The target is an HTH hxlR-type domain-containing protein from Candidatus Kaiserbacteria, possibly just one domain of it: MQEKMPAVCIDCPTSRVARVAGDFWLILIIRALLERTKRFSELHQELAGISTRTLSQKLDRAALEGLIERVEFAELPPRVEYSLTKKGKEFKKVVKAMESLAPLYEAECKNICIA

The starting design is a 77-residue minibinder: QEPIRRFRLYIDGEEVGVLYATKDEALDMLAYAGLSLDDVFVDFENGTLASSDPRFRRFYERHKDAIEEQARRYERQ

Computed backbone of the complex, before any changes:
């Protein structure tokens, strides 16, 4: 499903990035991959509550946006690994900015899966 | 520390082989094949992976020799 930009901010620089930074799962996938390259199962475990269908869809979108690379390993059992592209790594600035605002909000995450 | 499980593989209702993998490795394999848990019947407790999806058949056919070799190795443990 393809998202449309809001009419009120079509040419706004913020809105161009908000499609990525404003997507709950997509920005968390980027954050997880800032640590290191990860397997699908590792992302699924770390992103508590995401379904495998949703995770797959968000990873496909991240690849289409040029934010991640998908590498297949055809050993048995086979796996896929995901890593950030140079463009994807630029989102570290966004993740850091979000984290700097965290003291304004209640700490909800006691969940080891994200840490 | 994930236990290795023995998954019986079914394509279109017929058992075609056995795969030895942890739960996480099974998830990684499905992702490799382009499948999610919505596309494949999975029973982690009793060890079943079953699907009529062509991507599952293609995965099996592509890796059939390796799957059979792996199964033989586990039989000797």
């Amino acid at each position: 499903m393809q998202e449309k930009m809001p009419a009120v901010c079509i040419d706004c620089p913020t809105s161009r990035v908000a499609r990525v930074a404003g997507d709950f799962w997509l920005i968390l996938i980027i954050r997880a991959l800032l640590e290191r390259t990860k397997r699908f199962s590792e992302l699924h475990q770390e992103l508590a509550g995401i379904s495998t269908r949703t995770l797959s869809q968000k990873l496909d979108r991240a690849a289409l946006e040029g934010l991640i690379e998908r590498v297949e390993f055809a050993e048995l059992p086979p796996r896929v690994e995901y890593s950030l592209t140079k463009k994807g790594k630029e989102f570290k600035k966004v993740v850091k900015a979000m984290e700097s605002l965290a003291p304004l909000y209640e700490a909800e995450c006691k969940n080891i899966c994200i840490a | 520390q994930e236990p290795i499980r023995r998954f019986r593989l079914y394509i279109d209702g017929e058992e075609v082989g056995v795969l030895y993998a942890t739960k996480d490795e099974a998830l990684d394999m499905l992702a490799y094949a382009g499948l999610s848990l919505d596309d494949v019947f999975v029973d982690f407790e009793n060890g079943t992976l079953a699907s009529s999806d062509p991507r599952f058949r293609r995965f099996y056919e592509r890796h059939k020799d390796a799957i059979e070799e792996q199964a033989r190795r586990y039989e000797r443990q």

The site includes a target loop, Ala74 to Pro78, which meets both binder helices. The binder's first helix also reaches target Arg39, Phe40, Ser41, Arg70 and Arg79, and the loop after it rests on target Thr52 and Arg53. All structures and outcomes here are computed, not measured. Each candidate is made from and compared with the working design, the best so far, and replacements always refer to the binder.

## Candidate 1: position 36

The replacement p.Ser36Trp changes a loop serine lying against target Thr52 and Arg53. Predicted binding is weaker. Tryptophan reaches only the same two residues, so its bulk probably burdens this polar spot for no return.

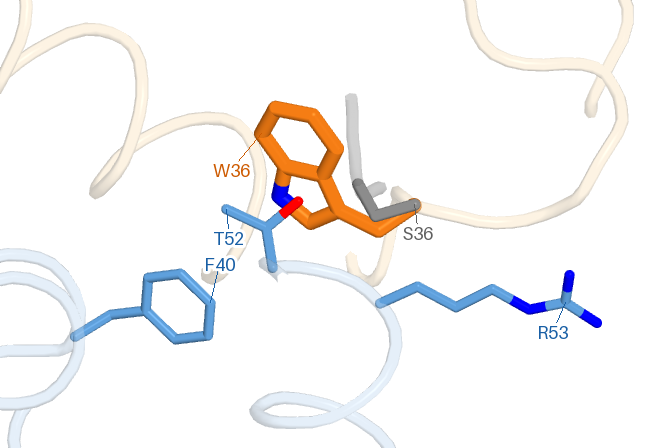
The p.Ser36Trp site, with the old side chain gray, the new one orange, and target Phe40, Thr52 and Arg53 blue. The close-ups each come from a single predicted structure, whose polar contacts are dashed; a bond that most other predictions lack is treated as absent in the text.

## Candidate 2: position 29

In the first helix, Met29 touches target Pro78 and shares a backbone hydrogen bond with it. Introducing p.Met29Phe is predicted to weaken binding greatly. No reliable bound arrangement emerges, perhaps because a rigid ring cannot fit where flexible methionine does.

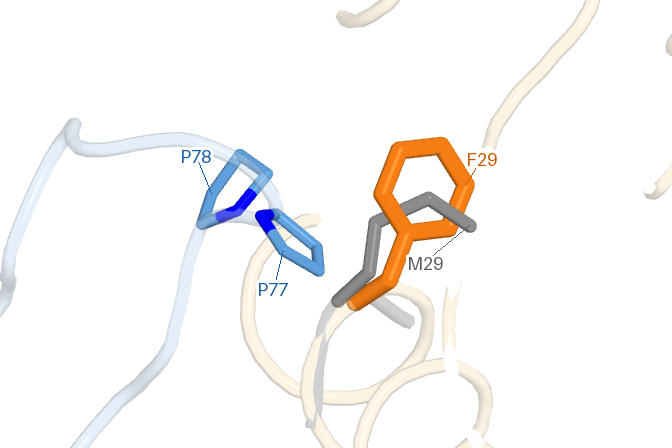
Replacement p.Met29Phe beside target Pro77 and Pro78.

## Candidate 3: positions 31 and 59

This candidate combines p.Ala31Gly and p.Phe59Met. Ala31 sits against target Phe40 and hydrogen-bonds through its backbone to target Arg70; Phe59, in the second helix, covers target Pro78.

Predicted binding is weaker. Glycine keeps the hydrogen bond but loses Phe40, and methionine finds no lasting partner. Binder Met29 gains target Pro77, while binder Tyr32 leaves target Ala74. Either replacement could be responsible, since both remove nonpolar contact.

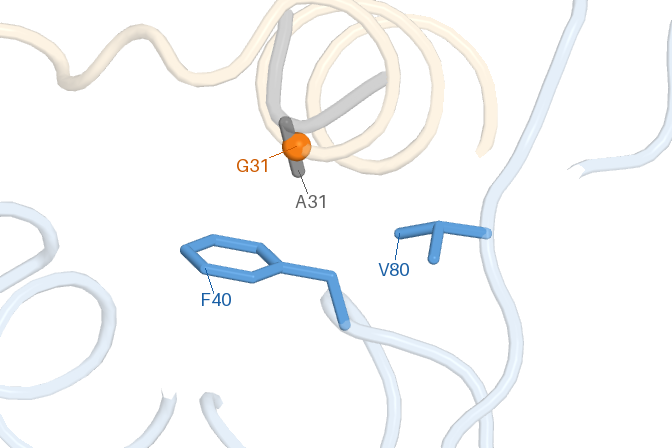
Replacement p.Ala31Gly with target Phe40 and Val80.

## Candidate 4: positions 31 and 59

Here p.Ala31Arg and p.Phe59Tyr alter the same neighbors of target Phe40 and Pro78. Predicted binding is much weaker, and the complex cannot be modelled with confidence. Arginine may overcrowd alanine's space, though tyrosine's added hydroxyl could also contribute.

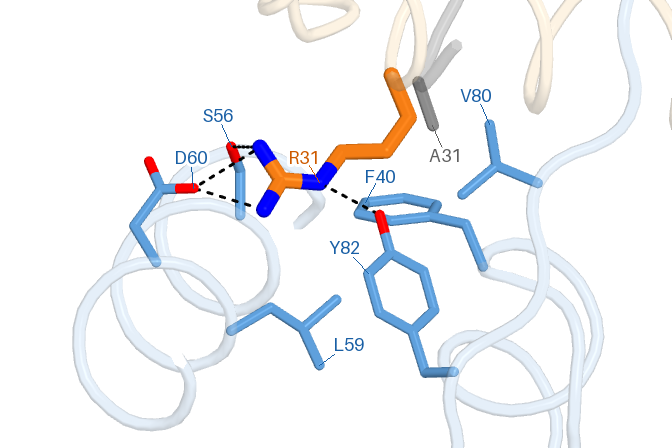
Replacement p.Ala31Arg among target residues including Phe40, Val80 and Tyr82.

## Candidate 5: positions 25 and 66

Glu25, in the first helix, leans on target Pro77, and Ala66, in the second, on target Leu76. Together, p.Glu25Arg and p.Ala66Glu are predicted to weaken binding.

Arginine keeps Pro77, hydrogen-bonds to its backbone and forms a salt bridge with target Glu75, but approaches the target's positive Arg39 and Arg79. The new glutamate only grazes target Ala74 and Leu76, and binder Asp28 loses its packing against target Ser41. Repulsion and poorer packing may both outweigh the new bonds.

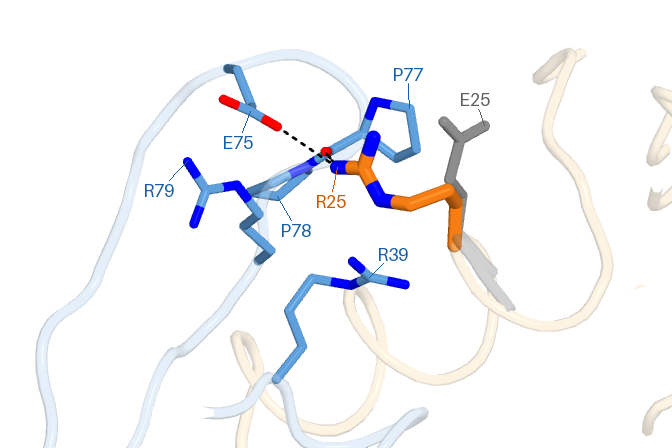
Replacement p.Glu25Arg near target Arg39, Glu75, Pro77 and Arg79.

## Candidate 6: position 66

With p.Ala66Ser, the methyl group touching target Leu76 gains a hydroxyl. Predicted binding is essentially unchanged, and Ala66 stays. Serine hardly reaches Leu76, suggesting that this contact contributes little.

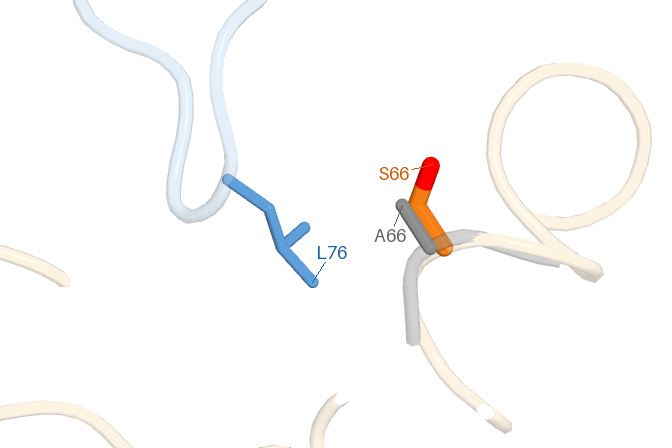
Replacement p.Ala66Ser next to target Leu76.

## Candidate 7: position 25

Next, p.Glu25Val puts a short, branched residue in place of the glutamate on target Pro77. Predicted binding is far weaker. Valine still touches Pro77, but binder Leu19 loses target Leu76 and binder Met29 loses its backbone bond to target Pro78. Valine suits helices poorly and may shift this one.

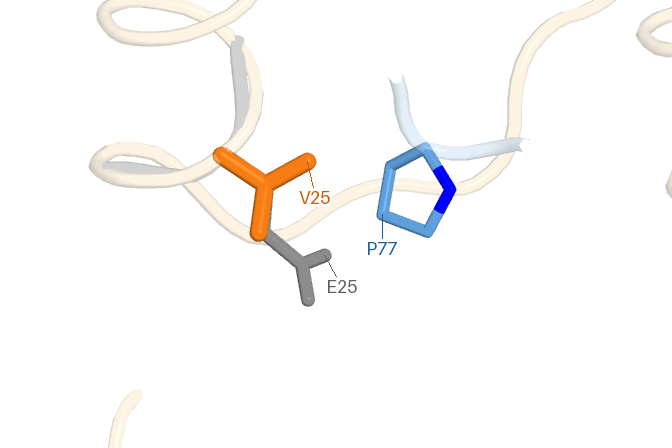
Replacement p.Glu25Val beside target Pro77.

## Candidate 8: position 63

His63, in the second helix, only brushes target Ala74. With p.His63Phe, predicted binding is stronger, and this becomes the working design. Phenylalanine nestles against target Ala74, Leu76 and Pro78, a nonpolar patch that probably suits a hydrophobic ring better than polar histidine.

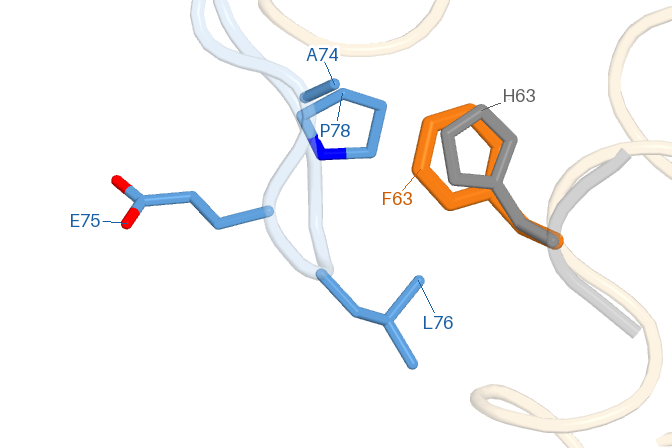
Replacement p.His63Phe with target Ala74, Glu75, Leu76 and Pro78.

## Candidate 9: position 25

The replacement p.Glu25Gln removes the charge from the residue resting on target Pro77. Predicted binding holds about level, so Glu25 remains. Glutamine keeps that contact, suggesting that glutamate's shape and helix compatibility matter more than its negative charge.

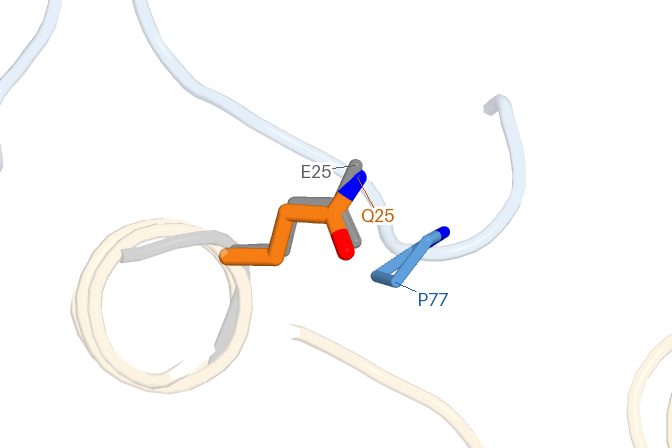
Replacement p.Glu25Gln alongside target Pro77.

## Candidate 10: positions 59 and 66

The pair p.Phe59Leu and p.Ala66Val changes residues touching target Pro78 and Leu76, respectively. It is predicted to weaken binding. Leucine scarcely meets Pro78. Valine holds Leu76, but binder Leu19 and Ile67 lose it, although binder Met29 gains target Pro77. The missing ring, crowding by valine, or both could explain the result.

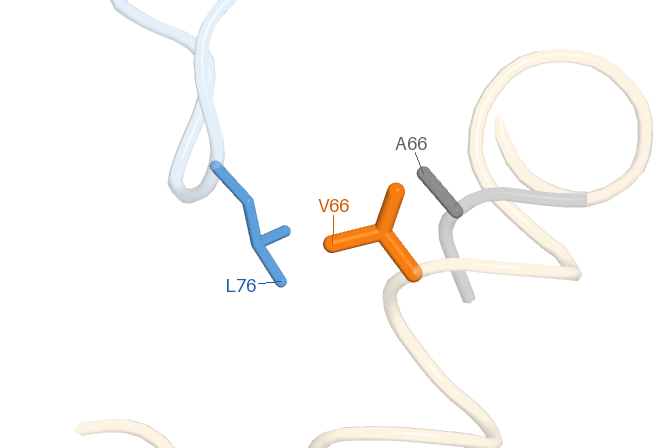
Replacement p.Ala66Val next to target Leu76.

## Candidate 11: positions 19 and 24

Leu19, on a binder strand, contacts target Leu76, while Asp24, in the first helix, contacts target Ser41. With p.Leu19Ile and p.Asp24Ser, predicted binding is stronger, and both join the working design. Isoleucine retains Leu76, and serine has little contact with Ser41. These contacts do not explain the gain, and neither replacement is tested alone.

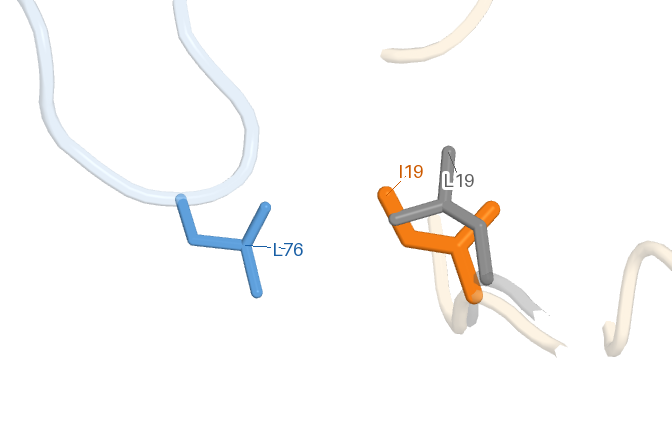
Replacement p.Leu19Ile beside target Leu76.

## Candidate 12: position 36

Here p.Ser36Gln lengthens the loop residue lying on target Thr52 and Arg53. Predicted binding is weaker. Glutamine keeps Arg53 and hydrogen-bonds to target Ser56, but gives up Thr52, and binder Asp38 no longer packs against Arg53. As with tryptophan, a long side chain seems to fit poorly.

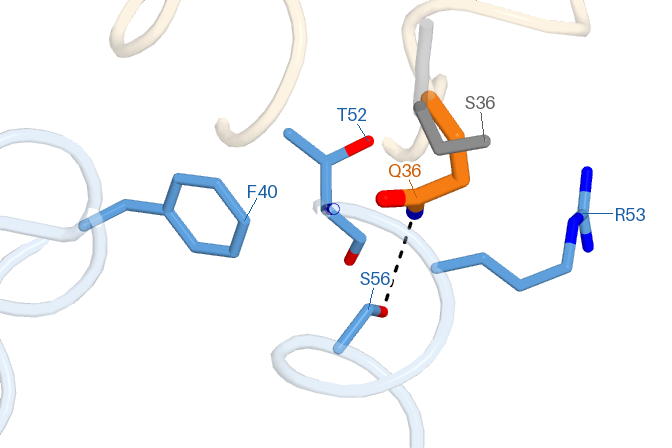
Replacement p.Ser36Gln with target Phe40, Thr52, Arg53 and Ser56.

## Candidate 13: position 66

The replacement p.Ala66Trp swaps the alanine beside target Leu76 for a large aromatic residue. It is predicted to weaken binding.

Tryptophan touches target Leu76 and Pro77, and binder Met29 also gains Pro77. However, binder Ile19 loses Leu76, Met29 loses its backbone bond to target Pro78, and binder Asp28 loses a salt bridge with target Arg39. The ring may wedge its neighbors out of position.

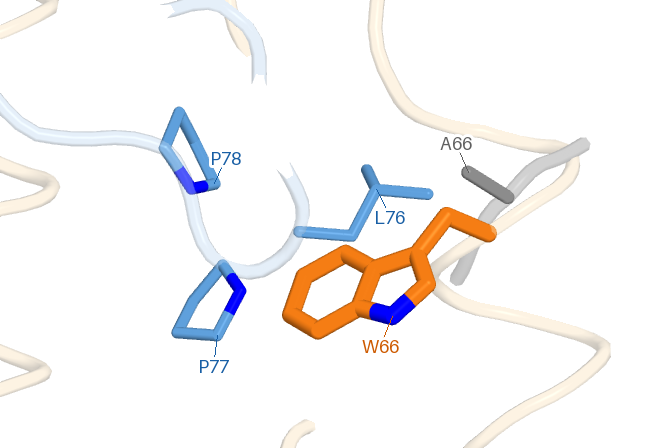
Replacement p.Ala66Trp by target Leu76, Pro77 and Pro78.

## Candidate 14: position 37

Leu37, in the binder loop, packs against target Thr52 and hydrogen-bonds to it through the backbone. After p.Leu37Thr, predicted binding is about the same, so the working design keeps leucine. Threonine preserves the backbone bond and trades the packing for another hydrogen bond to Thr52, apparently an even exchange.

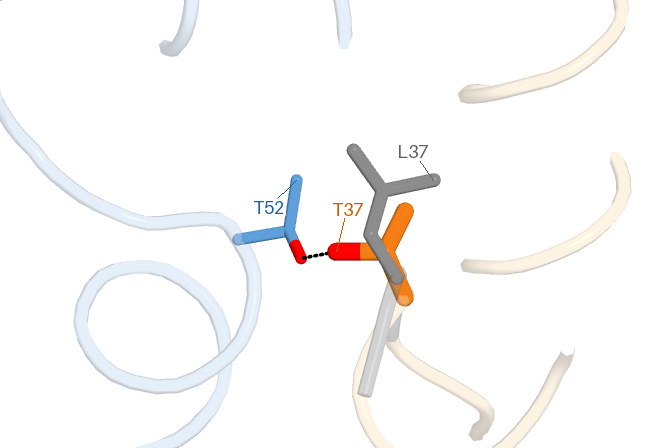
Replacement p.Leu37Thr beside target Thr52.

## Candidate 15: position 70

With p.Gln70Ser, a second-helix residue lying against target Leu76 is shortened. Predicted binding is weaker. Serine makes only glancing contact, and binder Phe63 loses Leu76 too. Glutamine's length likely helps enclose that leucine.

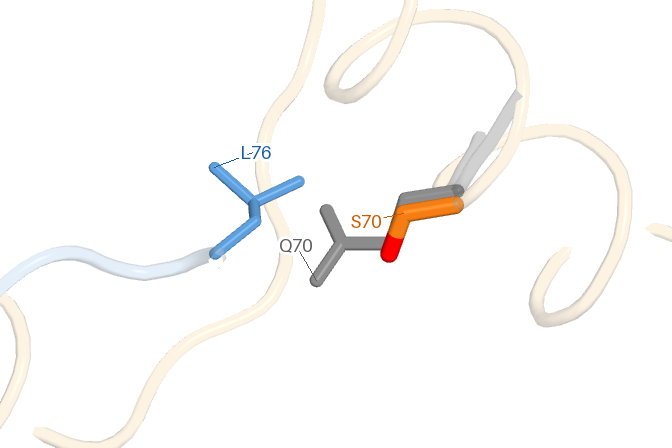
Replacement p.Gln70Ser near target Leu76.

## Candidate 16: positions 36 and 37

This candidate pairs p.Ser36Thr with p.Leu37Thr, where serine touches target Thr52 and Arg53 and leucine touches Thr52. The pair is predicted to strengthen binding, and both are kept.

Thr36 retains both partners, and Thr37 hydrogen-bonds to Thr52 through backbone and side chain, although binder Met29 loses its backbone bond to target Pro78. Since p.Leu37Thr alone makes little difference, the gain likely comes from Thr36 or the combination. Its extra methyl may improve the fit without the reach of glutamine or tryptophan.

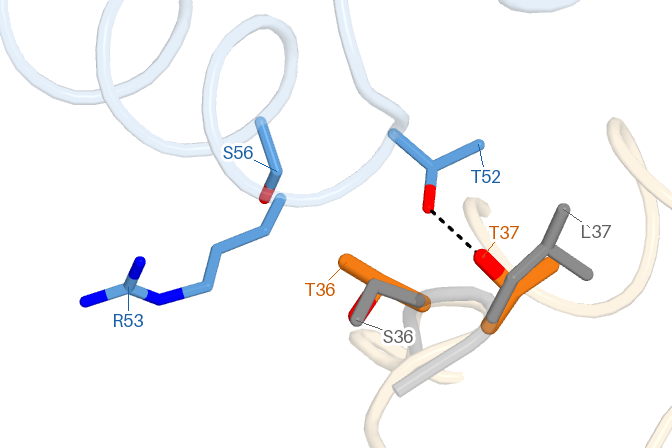
Replacements p.Ser36Thr and p.Leu37Thr with target Thr52, Arg53 and Ser56.

Candidate 16 is the best design overall, carrying p.Leu19Ile, p.Asp24Ser, p.Ser36Thr, p.Leu37Thr and p.His63Phe. Its interface is modelled confidently, and its predicted binding is far stronger than the starting design's.

The final sequence is: QEPIRRFRLYIDGEEVGVIYATKSEALDMLAYAGLTTDDVFVDFENGTLASSDPRFRRFYERFKDAIEEQARRYERQ

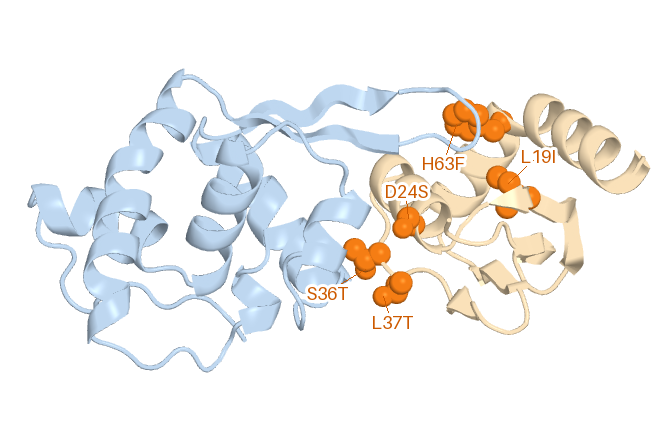
The whole final complex, with the target pale blue, the binder pale orange, and side chains that differ from the start as orange spheres.

The predictions favor close, largely nonpolar cover of the target's Ala74 to Pro78 loop. On the binder, that means phenylalanine at 63 and probably 59, flexible methionine at 29, aliphatic residues at 19 and 67, glutamine's reach at 70, and a small residue at 66. Position 25 accepts glutamate or glutamine, and alanine at 31 appears suited to target Phe40.

Binder Asp28 bonds to target Arg39 and Ser41, Tyr32 spreads across target Glu72 to Ala74 and Pro78 to Val80, and Asp38 pairs with target Arg53. These look central, though none is varied here. Beside target Thr52, the predictions favor compact threonines at binder positions 36 and 37 together. They argue against valine at 25, phenylalanine at 29, long side chains at 36, tryptophan at 66 and serine at 70.